# Computed Mutation Trials of a 71-Residue Minibinder Against a Fungal N-Terminal Domain-Containing Protein

The target is a fungal N-terminal domain-containing protein from Pleosporales.

Target sequence: MDPLSVTASILTLITVAGSILQQLENVKSRLDAQSELLNIMNTVTDLQATLIVVRDEDDALRNSTIPAARLAYETLPNTIGRLQKRLDEVVDFAHAHLLRNGKGLSHLGLSARRKKQLVDIRDSISDAHRNLQLVLLSANLLAYSNHYLVFQPVRKLITS

Starting binder sequence: SEAAKKVVEAYKERVAATEEFLKLIEKEDEIDDDDSEEAEELRKKVEVADRKYGFFSKKYIEAIKEERESQ

A model of the two together, with the target as the first chain:
Amino acid sequence: MDPLSVTASILTLITVAGSILQQLENVKSRLDAQSELLNIMNTVTDLQATLIVVRDEDDALRNSTIPAARLAYETLPNTIGRLQKRLDEVVDFAHAHLLRNGKGLSHLGLSARRKKQLVDIRDSISDAHRNLQLVLLSANLLAYSNHYLVFQPVRKLITS
Amino acid sequence: SEAAKKVVEAYKERVAATEEFLKLIEKEDEIDDDDSEEAEELRKKVEVADRKYGFFSKKYIEAIKEERESQ
Repeated sequence: MDPLSVTASILTLITVAGSILQQLENVKSRLDAQSELLNIMNTVTDLQATLIVVRDEDDALRNSTIPAARLAYETLPNTIGRLQKRLDEVVDFAHAHLLRNGKGLSHLGLSARRKKQLVDIRDSISDAHRNLQLVLLSANLLAYSNHYLVFQPVRKLITS
Repeated sequence: SEAAKKVVEAYKERVAATEEFLKLIEKEDEIDDDDSEEAEELRKKVEVADRKYGFFSKKYIEAIKEERESQ
């Protein structure tokens, strides 16, 4: 994936993440999957914040002289592709199971199978989000922003 | 910087709102009688926690945007 495609893809992901957050906000209190929806919304919020930083630091990432950062940058197209796939799955899930004609479902709308599907999608987004954070960390670009993006506990990274 | 401190503050506020919201949802799920006074009180608290979560989530993204613009 060339640099212009990376930049365009990041901008698209930021927009899609915002749209997902807006849609889920409208329905989360009406469904019996409030905790699952809240967890996805938190993960997508953290992803959006990280994507904004990646967007702003694109030149620094491409031009880094740190060997680990250059290696990590090479994984970025794959990580973007995985994020696009998983965010598309959230959109498709919402249209299929959470919304009807732009409206939320009744309060008792999701089976245990569908709730598990939400958890699996959220976990996959979280994994790909962590890879974005590692790209920024390897380039020393999160040192300034680490406190403000507030990493998940390092213990989660080690035990994953 | 002041913008950076706002991001850290907003993140802490969002986390606290999330934890409170999840605890209330868990308590609501433990009630067998959906028509009880206890269930009704919890639903009201869940609604308040839901609004707080929405407010602090937006505040966090705004703080991120402001911090990036200050650079």

Nothing here was tested at the bench; the structures and every effect on binding are a model's predictions.

Trial 1. According to the prediction, the mutations Y11R, D50S and I64V together make the binder better at holding the target, and all three enter the baseline. In helix 1, Tyr11 rests against the target's Val150, whereas Arg11 forms a salt bridge with the target's Asp46. In helix 2, Asp50 pairs with the target's Lys28 but sits near Glu25, a like charge; Ser50 hydrogen-bonds to Lys28 through both backbone and side chain. Val64 keeps the contact with Ala49 and adds Ile52. Easing the repulsion at Glu25 may help, though the three effects cannot be separated.

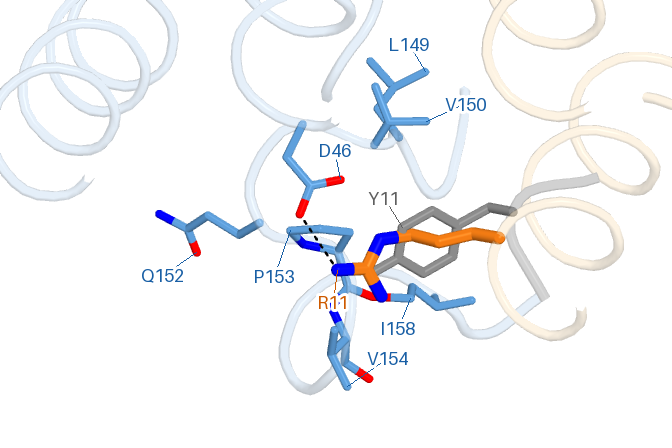
Y11R, with the old side chain in gray, the new one in orange and target residues, including Asp46 and Val150, in blue. Each close-up shows one of several predicted models, with close polar atoms joined by dashes; the text follows the consensus of the predictions, so the two can differ.

Trial 2. With R11A, R14N and Y53F, the association of this binder with the target is predicted to deteriorate sharply, and the baseline stays. Arg14, in helix 1, makes a salt bridge with the target's Asp46, hydrogen-bonds to Asn42 and lies along Thr45. Arg11 also pairs with Asp46, while Tyr53 in helix 2 covers Lys28, Leu38, Met41 and Asn42. The variant has no reliable modelled placement, so its new contacts cannot be read. Two positive charges facing Asp46 are gone, a plausible but unisolated cause.

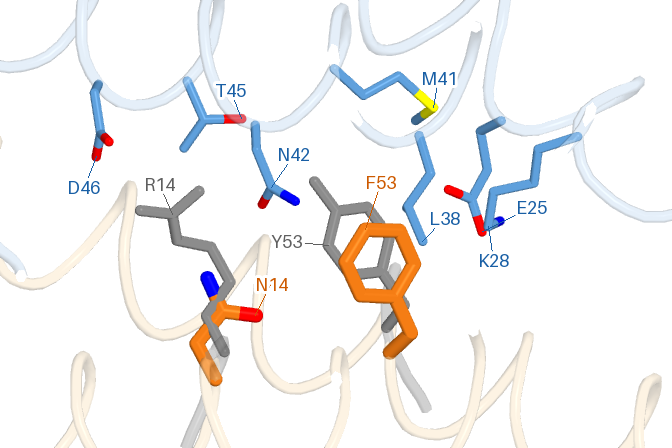
Y53F and R14N laid onto the earlier design's pose, near the target's Leu38, Asn42, Thr45 and Asp46.

Trial 3. R68P is expected to weaken binding greatly, and the baseline stays. Near the end of helix 2, Arg68 lies over the target's Val53 and Asp56 and forms salt bridges with Asp56 and Glu57. Pro68 holds no lasting contact with the target, and the binder shifts. Tyr60 gains a hydrogen bond to Asp46, but this does not offset the loss in the prediction. Proline carries no charge to answer the two acids and also fits poorly within a helix; either could contribute.

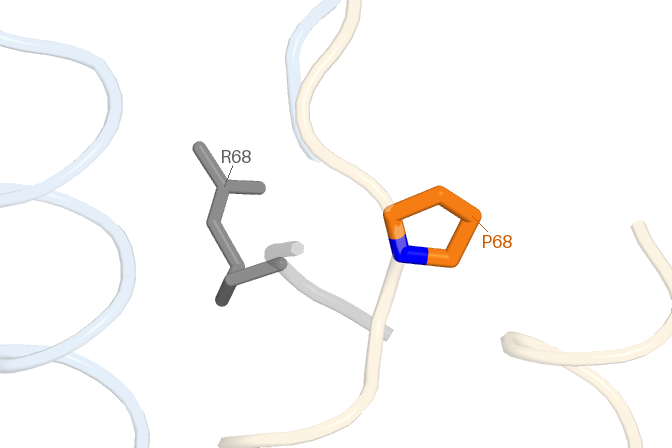
R68P, with the old binder laid onto the new pose; no target residue is close enough to be drawn.

Trial 4. Status of T18V, L22M and E47D: predicted affinity diminished versus the baseline, which stays. In helix 1, Thr18 touches the target's Leu38 and hydrogen-bonds to Asn42; Val18 has only marginal contact with either. Met22 keeps Leu22's contacts with Ser35 and Leu38. In helix 2, Asp47 loses Glu47's hydrogen bond to Ser29. Valine cannot replace threonine's hydrogen bond, which may matter, but the shorter acid at position 47 is an equally open explanation.

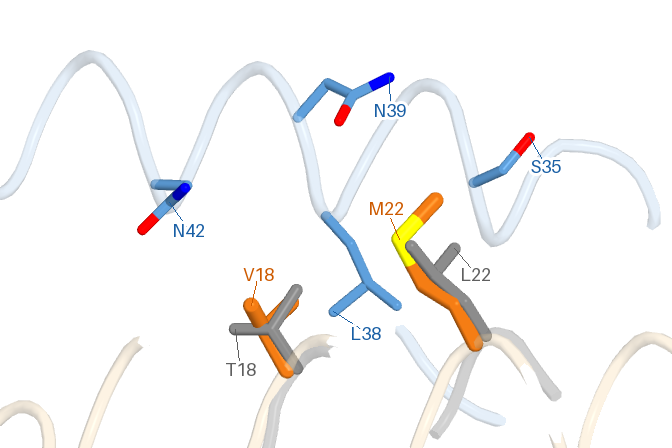
L22M and T18V, near the target's Ser35, Leu38 and Asn42.

Trial 5. The binder carrying A4I, R11I and I25R is predicted to fall far short of the baseline in binding the target, so the baseline stays. All three positions are in helix 1. Ala4 touches the target's His147, Arg11 pairs with Asp46, and Ile25 rests against Gln34. No trustworthy pose emerges for the variant. Isoleucine at position 11 cannot pair with an acid, which may contribute, but the group does not show which mutation does the damage.

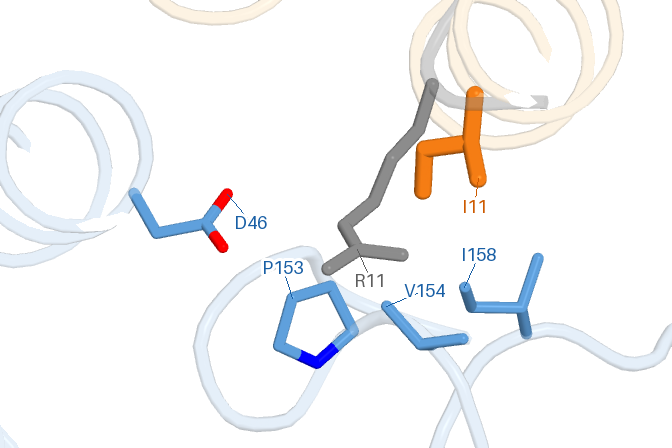
R11I laid onto the earlier design's pose, near the target's Asp46, Pro153 and Val154.

Trial 6. According to the prediction, Y53F makes the binder no better or worse at holding the target, and the baseline keeps Tyr53. Phe53, in helix 2, retains the contacts with the target's Lys28, Leu38, Met41 and Asn42 and loses only the hydrogen bond to Asn42. The aromatic ring therefore seems to matter more here than the hydroxyl. The result also makes Y53F an unlikely sole cause of the large loss in trial 2.

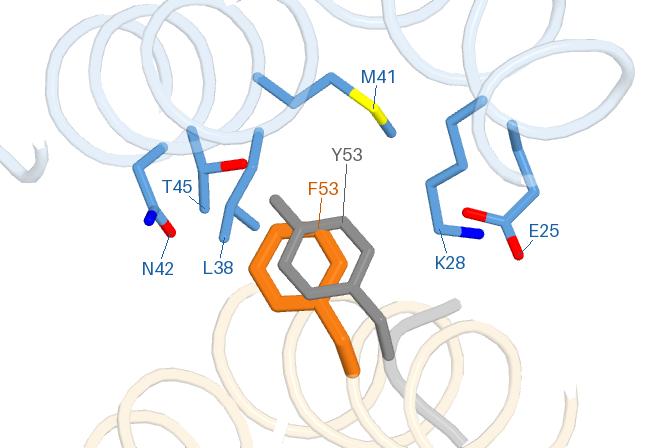
Y53F, near the target's Lys28, Leu38, Met41 and Asn42.

Trial 7. With R14E, the association of this binder with the target is predicted to deteriorate severely, and the baseline stays. Arg14, in helix 1, pairs with the target's Asp46, hydrogen-bonds to the side chain and backbone of Asn42, and covers Thr45. With Glu14 the model finds no dependable placement. Since this is a single mutation, the loss belongs to position 14, and the likely reason is charge: glutamate would repel Asp46 where arginine attracts it.

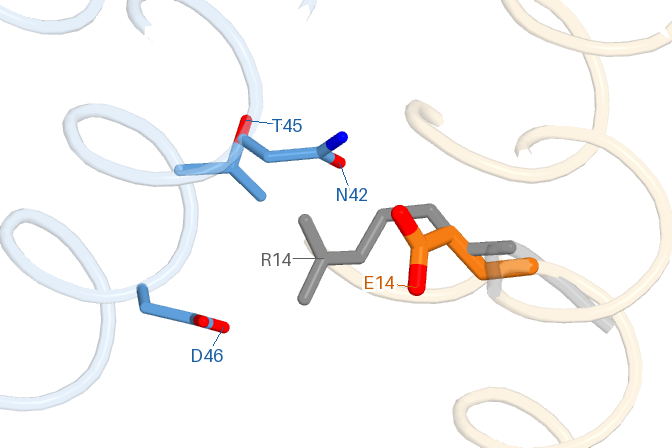
R14E laid onto the earlier design's pose, near the target's Asn42, Thr45 and Asp46.

Trial 8. R14H, I61F and Q71K together are expected to weaken binding, and the baseline stays. His14 has only slight contact with the target's Asn42 and Thr45 and no longer pairs with Asp46. In helix 2, Phe61 keeps Gln48, gives up Thr45 and Ala49, and reaches Ile52. Residue 71, in the terminal loop, stays peripheral. The binder shifts, and Arg11 and Thr18 find new contacts. Histidine is a weaker stand-in for arginine's charge, though I61F may share the blame.

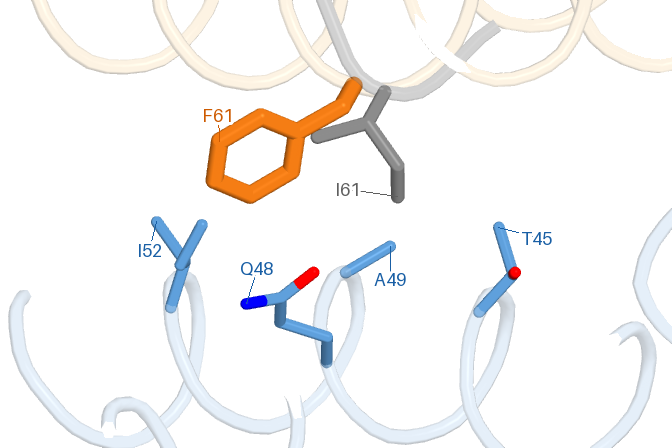
I61F, near the target's Thr45, Gln48, Ala49 and Ile52.

Trial 9. Status of A4H, E67L and R68E: predicted affinity greatly diminished versus the baseline, which stays. Ala4 touches the target's His147, Glu67 has no lasting contact, and Arg68 pairs with Asp56 and Glu57. The variant yields no credible pose. Glu68 would place a negative charge beside two others, a probable contributor, but the other two mutations are not excluded.

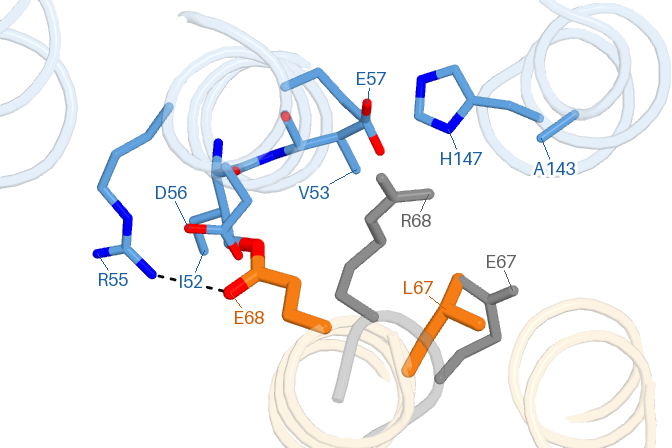
R68E and E67L, near the target's Val53, Asp56 and Glu57.

Trial 10. The binder carrying Y60R is predicted to perform far worse than the baseline in binding the target, so the baseline stays. Tyr60, in helix 2, lies against the target's Thr45 and Ala49. Arg60 leaves the model without a firm placement. This is a single mutation, so position 60 is responsible; a long, charged side chain probably suits the small side chains of Thr45 and Ala49 less well than an aromatic ring.

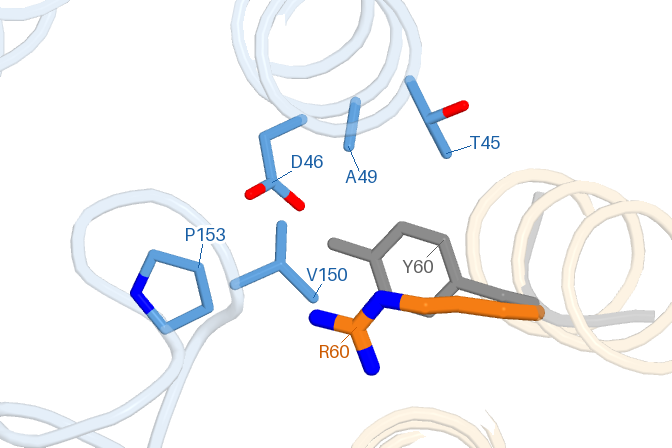
Y60R laid onto the earlier design's pose, near the target's Thr45, Asp46 and Ala49.

Trial 11. According to the prediction, G54F makes the binder better at holding the target, and Phe54 enters the baseline. Gly54, in helix 2, has only a faint contact with the target's Glu25. Phe54 covers Leu24, Glu25 and Met41. The binder shifts, costing Arg11 its salt bridge with Asp46 and removing hydrogen bonds from Arg14 and Thr18 to Asn42. The new nonpolar contact with Leu24 and Met41 probably outweighs those losses.

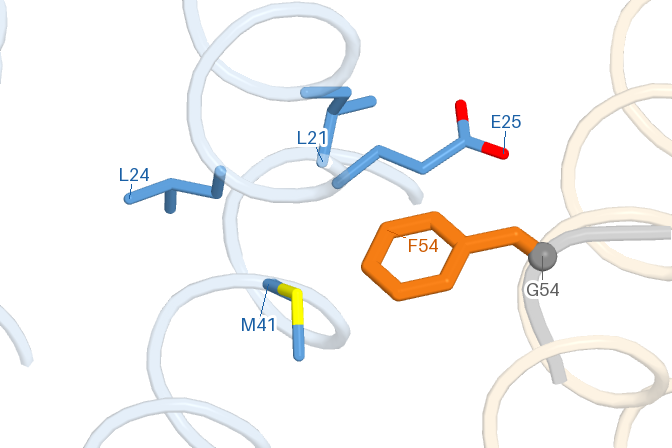
G54F, near the target's Leu21, Leu24, Glu25 and Met41.

Trial 12. With I61L, R68K and Q71H, the association of this binder with the target is predicted to deteriorate sharply, and the baseline stays. Ile61 contacts the target's Thr45, Gln48 and Ala49; Arg68 pairs with Asp56 and Glu57; Gln71 has no lasting contact. The variant has no reliable pose. Lysine keeps the positive charge at position 68, so loss of charge does not explain this result, and the contacts do not settle which mutation matters.

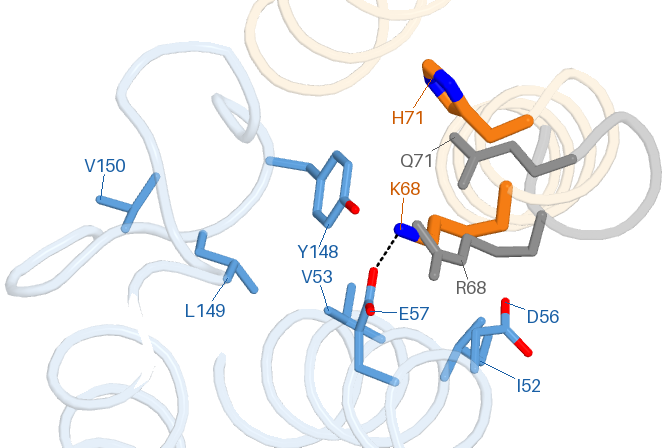
R68K and Q71H, near the target's Val53, Asp56 and Glu57.

Trial 13. L22W, R43W and R68N together are expected to weaken binding greatly, and the baseline stays. Leu22, in helix 1, rests against the target's Leu38. In helix 2, Arg43 lies against Arg30 despite their like charges, and Arg68 pairs with Asp56 and Glu57. No believable placement results. Asn68 is uncharged and cannot form those salt bridges, a possible factor alongside two bulky tryptophans.

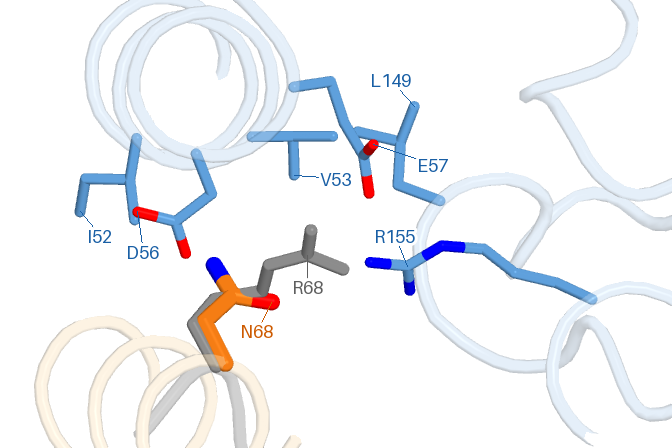
R68N laid onto the earlier design's pose, near the target's Val53, Asp56 and Glu57.

Trial 14. Status of F21H: predicted affinity diminished versus the baseline, which stays. Phe21, in helix 1, covers the target's Leu38, and His21 still touches it. Arg14 and Thr18 even gain hydrogen bonds to the Asn42 side chain, while Arg14 loses the one to its backbone. The likeliest reason is polarity: histidine is less greasy than phenylalanine and suits leucine less well.

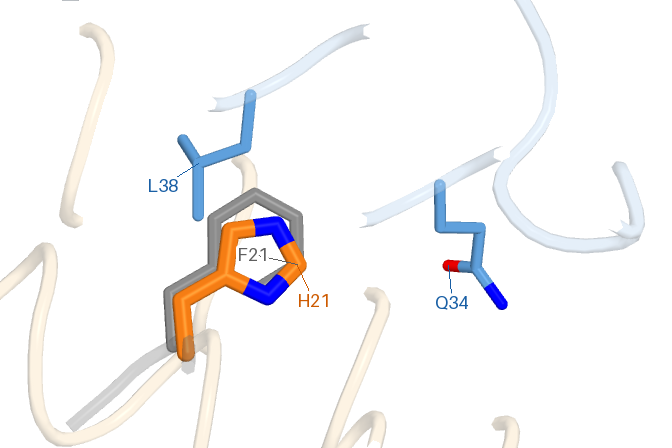
F21H, near the target's Gln34 and Leu38.

Trial 15. The binder carrying Y60F is predicted to match the baseline in binding the target, and the baseline keeps Tyr60. Phe60 maintains the contacts with the target's Thr45 and Ala49. Elsewhere, Arg11 regains its salt bridge with Asp46, without a predicted net benefit. The hydroxyl appears dispensable, whereas trial 10 shows that the aromatic ring cannot simply be exchanged for arginine.

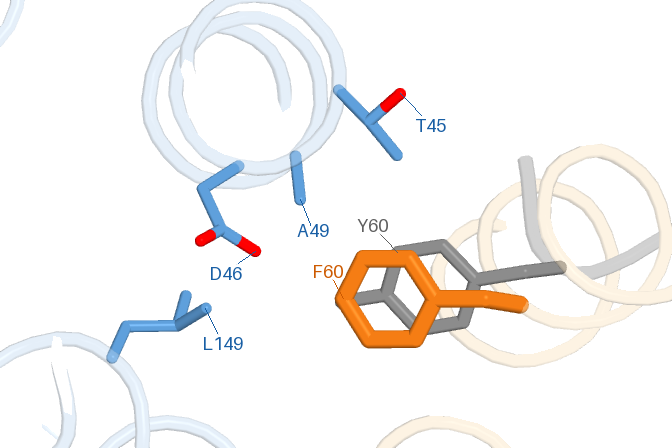
Y60F, near the target's Thr45, Asp46 and Ala49.

Trial 16. According to the prediction, A4V makes the binder no better or worse at holding the target, and the baseline keeps Ala4. In this pose neither Ala4 nor Val4, near the start of helix 1, has a lasting contact with the target, which fits the absence of an effect.

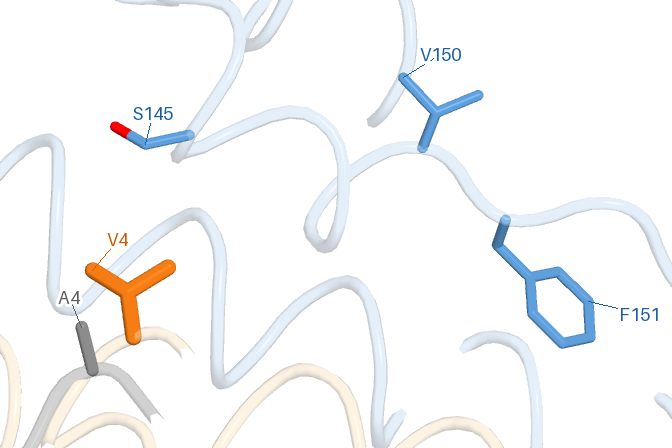
A4V, near the target's Ser145, Val150 and Phe151.

Trial 17. With R11G, Y53M and E67L, the association of this binder with the target is predicted to deteriorate severely, and the baseline stays. Arg11 now only grazes the target's Asn146 and His147, and Glu67 has no lasting contact. Tyr53 covers Leu38, Met41 and Asn42. The variant has no dependable pose. Methionine lacks the aromatic ring that Y53F preserves, a possible reason, but glycine within helix 1 could also be harmful.

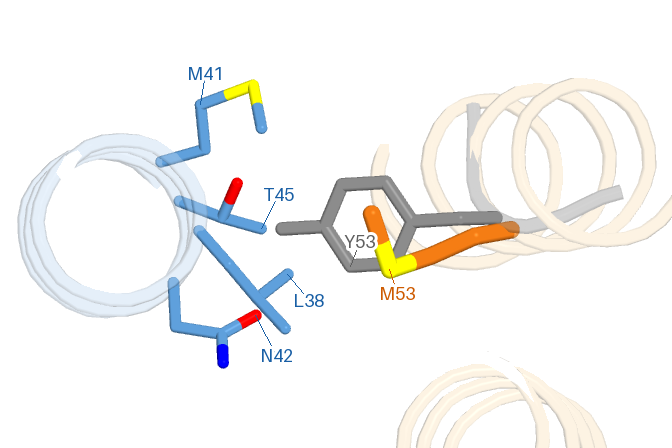
Y53M laid onto the earlier design's pose, near the target's Leu38, Met41 and Asn42.

Trial 18. R11F, R14K and R68A together are expected to weaken binding greatly, and the baseline stays. Arg14 pairs with the target's Asp46 and Arg68 with Asp56 and Glu57, while Arg11 is peripheral. No firm placement emerges. Ala68 removes a charge that faces two acids, a likely contributor; Lys14 retains its charge, and its share in the loss is unknown.

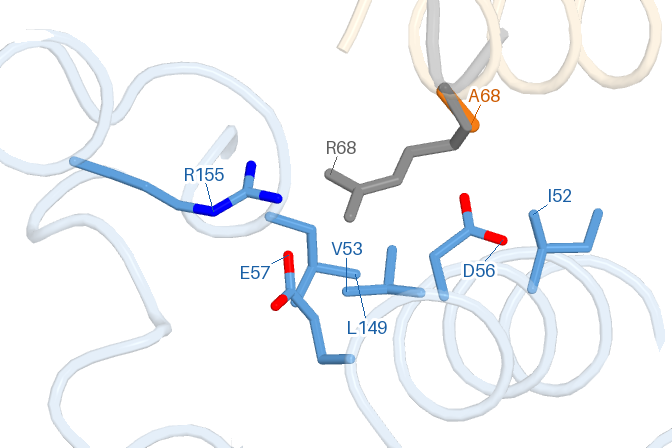
R68A laid onto the earlier design's pose, near the target's Val53, Asp56 and Glu57.

Trial 19. Status of E40L, F54H and Q71R: predicted affinity improved over the baseline, and all three are carried forward. His54 keeps the contacts with the target's Glu25 and Met41 but gives up Leu24. Residues 40 and 71 have no lasting contact with the target before or after. The contacts do not explain the gain; a more polar ring beside Glu25 may help, but no variant isolates it.

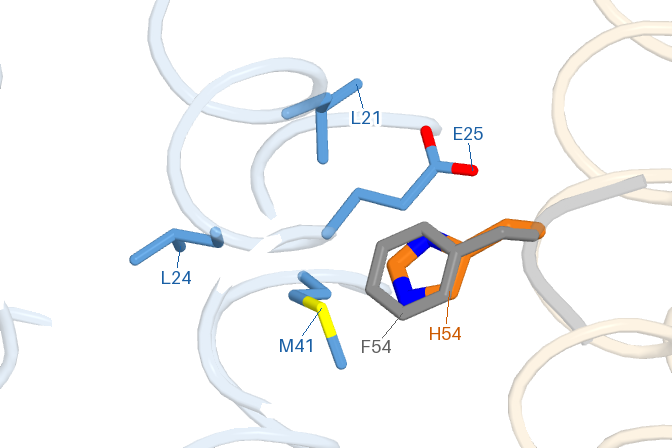
F54H, near the target's Leu21, Leu24, Glu25 and Met41.

The design from trial 19 is the overall best, with predicted binding far better than the start. It carries Y11R, E40L, D50S, G54H, I64V and Q71R.

Final binder sequence: SEAAKKVVEARKERVAATEEFLKLIEKEDEIDDDDSEEALELRKKVEVASRKYHFFSKKYIEAVKEERESR

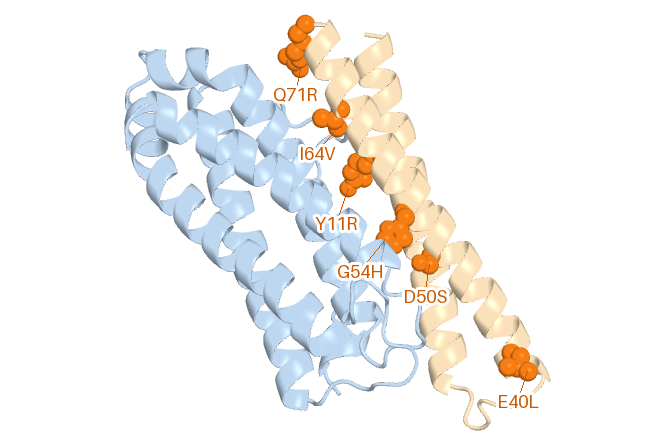
The whole final complex, with the target in pale blue, the binder in pale orange and the side chains that differ from the start as orange spheres.

## What this target wants from a binder

The predictions favor arginine at binder positions 14 and 68, facing the target's Asp46 and its Asp56 and Glu57 respectively. Glutamate at 14 and proline at 68 each fail alone. The other replacements, including lysine at both positions, lose only within groups, so their individual costs remain uncertain.

Aromatic rings are favored at positions 53 and 60, over Leu38, Met41 and Asn42 and over Thr45 and Ala49. Phenylalanine serves as well as tyrosine at both, while arginine at 60 is strongly disfavored. Phenylalanine is preferred to histidine at 21, against Leu38. At 54, a ring near Glu25 and Met41 improves on glycine; the choice of histidine over phenylalanine rests on a grouped result.

Isoleucine at 61 and valine at 64 suit the surface around Ala49, though neither is tested alone. Serine at 50 avoids an acid near Glu25, again with grouped support only. Position 4 tolerates valine, and position 11 has little contact with the target once Phe54 is in place. Above all, the predictions advise against adding negative charge opposite the target's acids or giving up the aromatic cover in helix 2.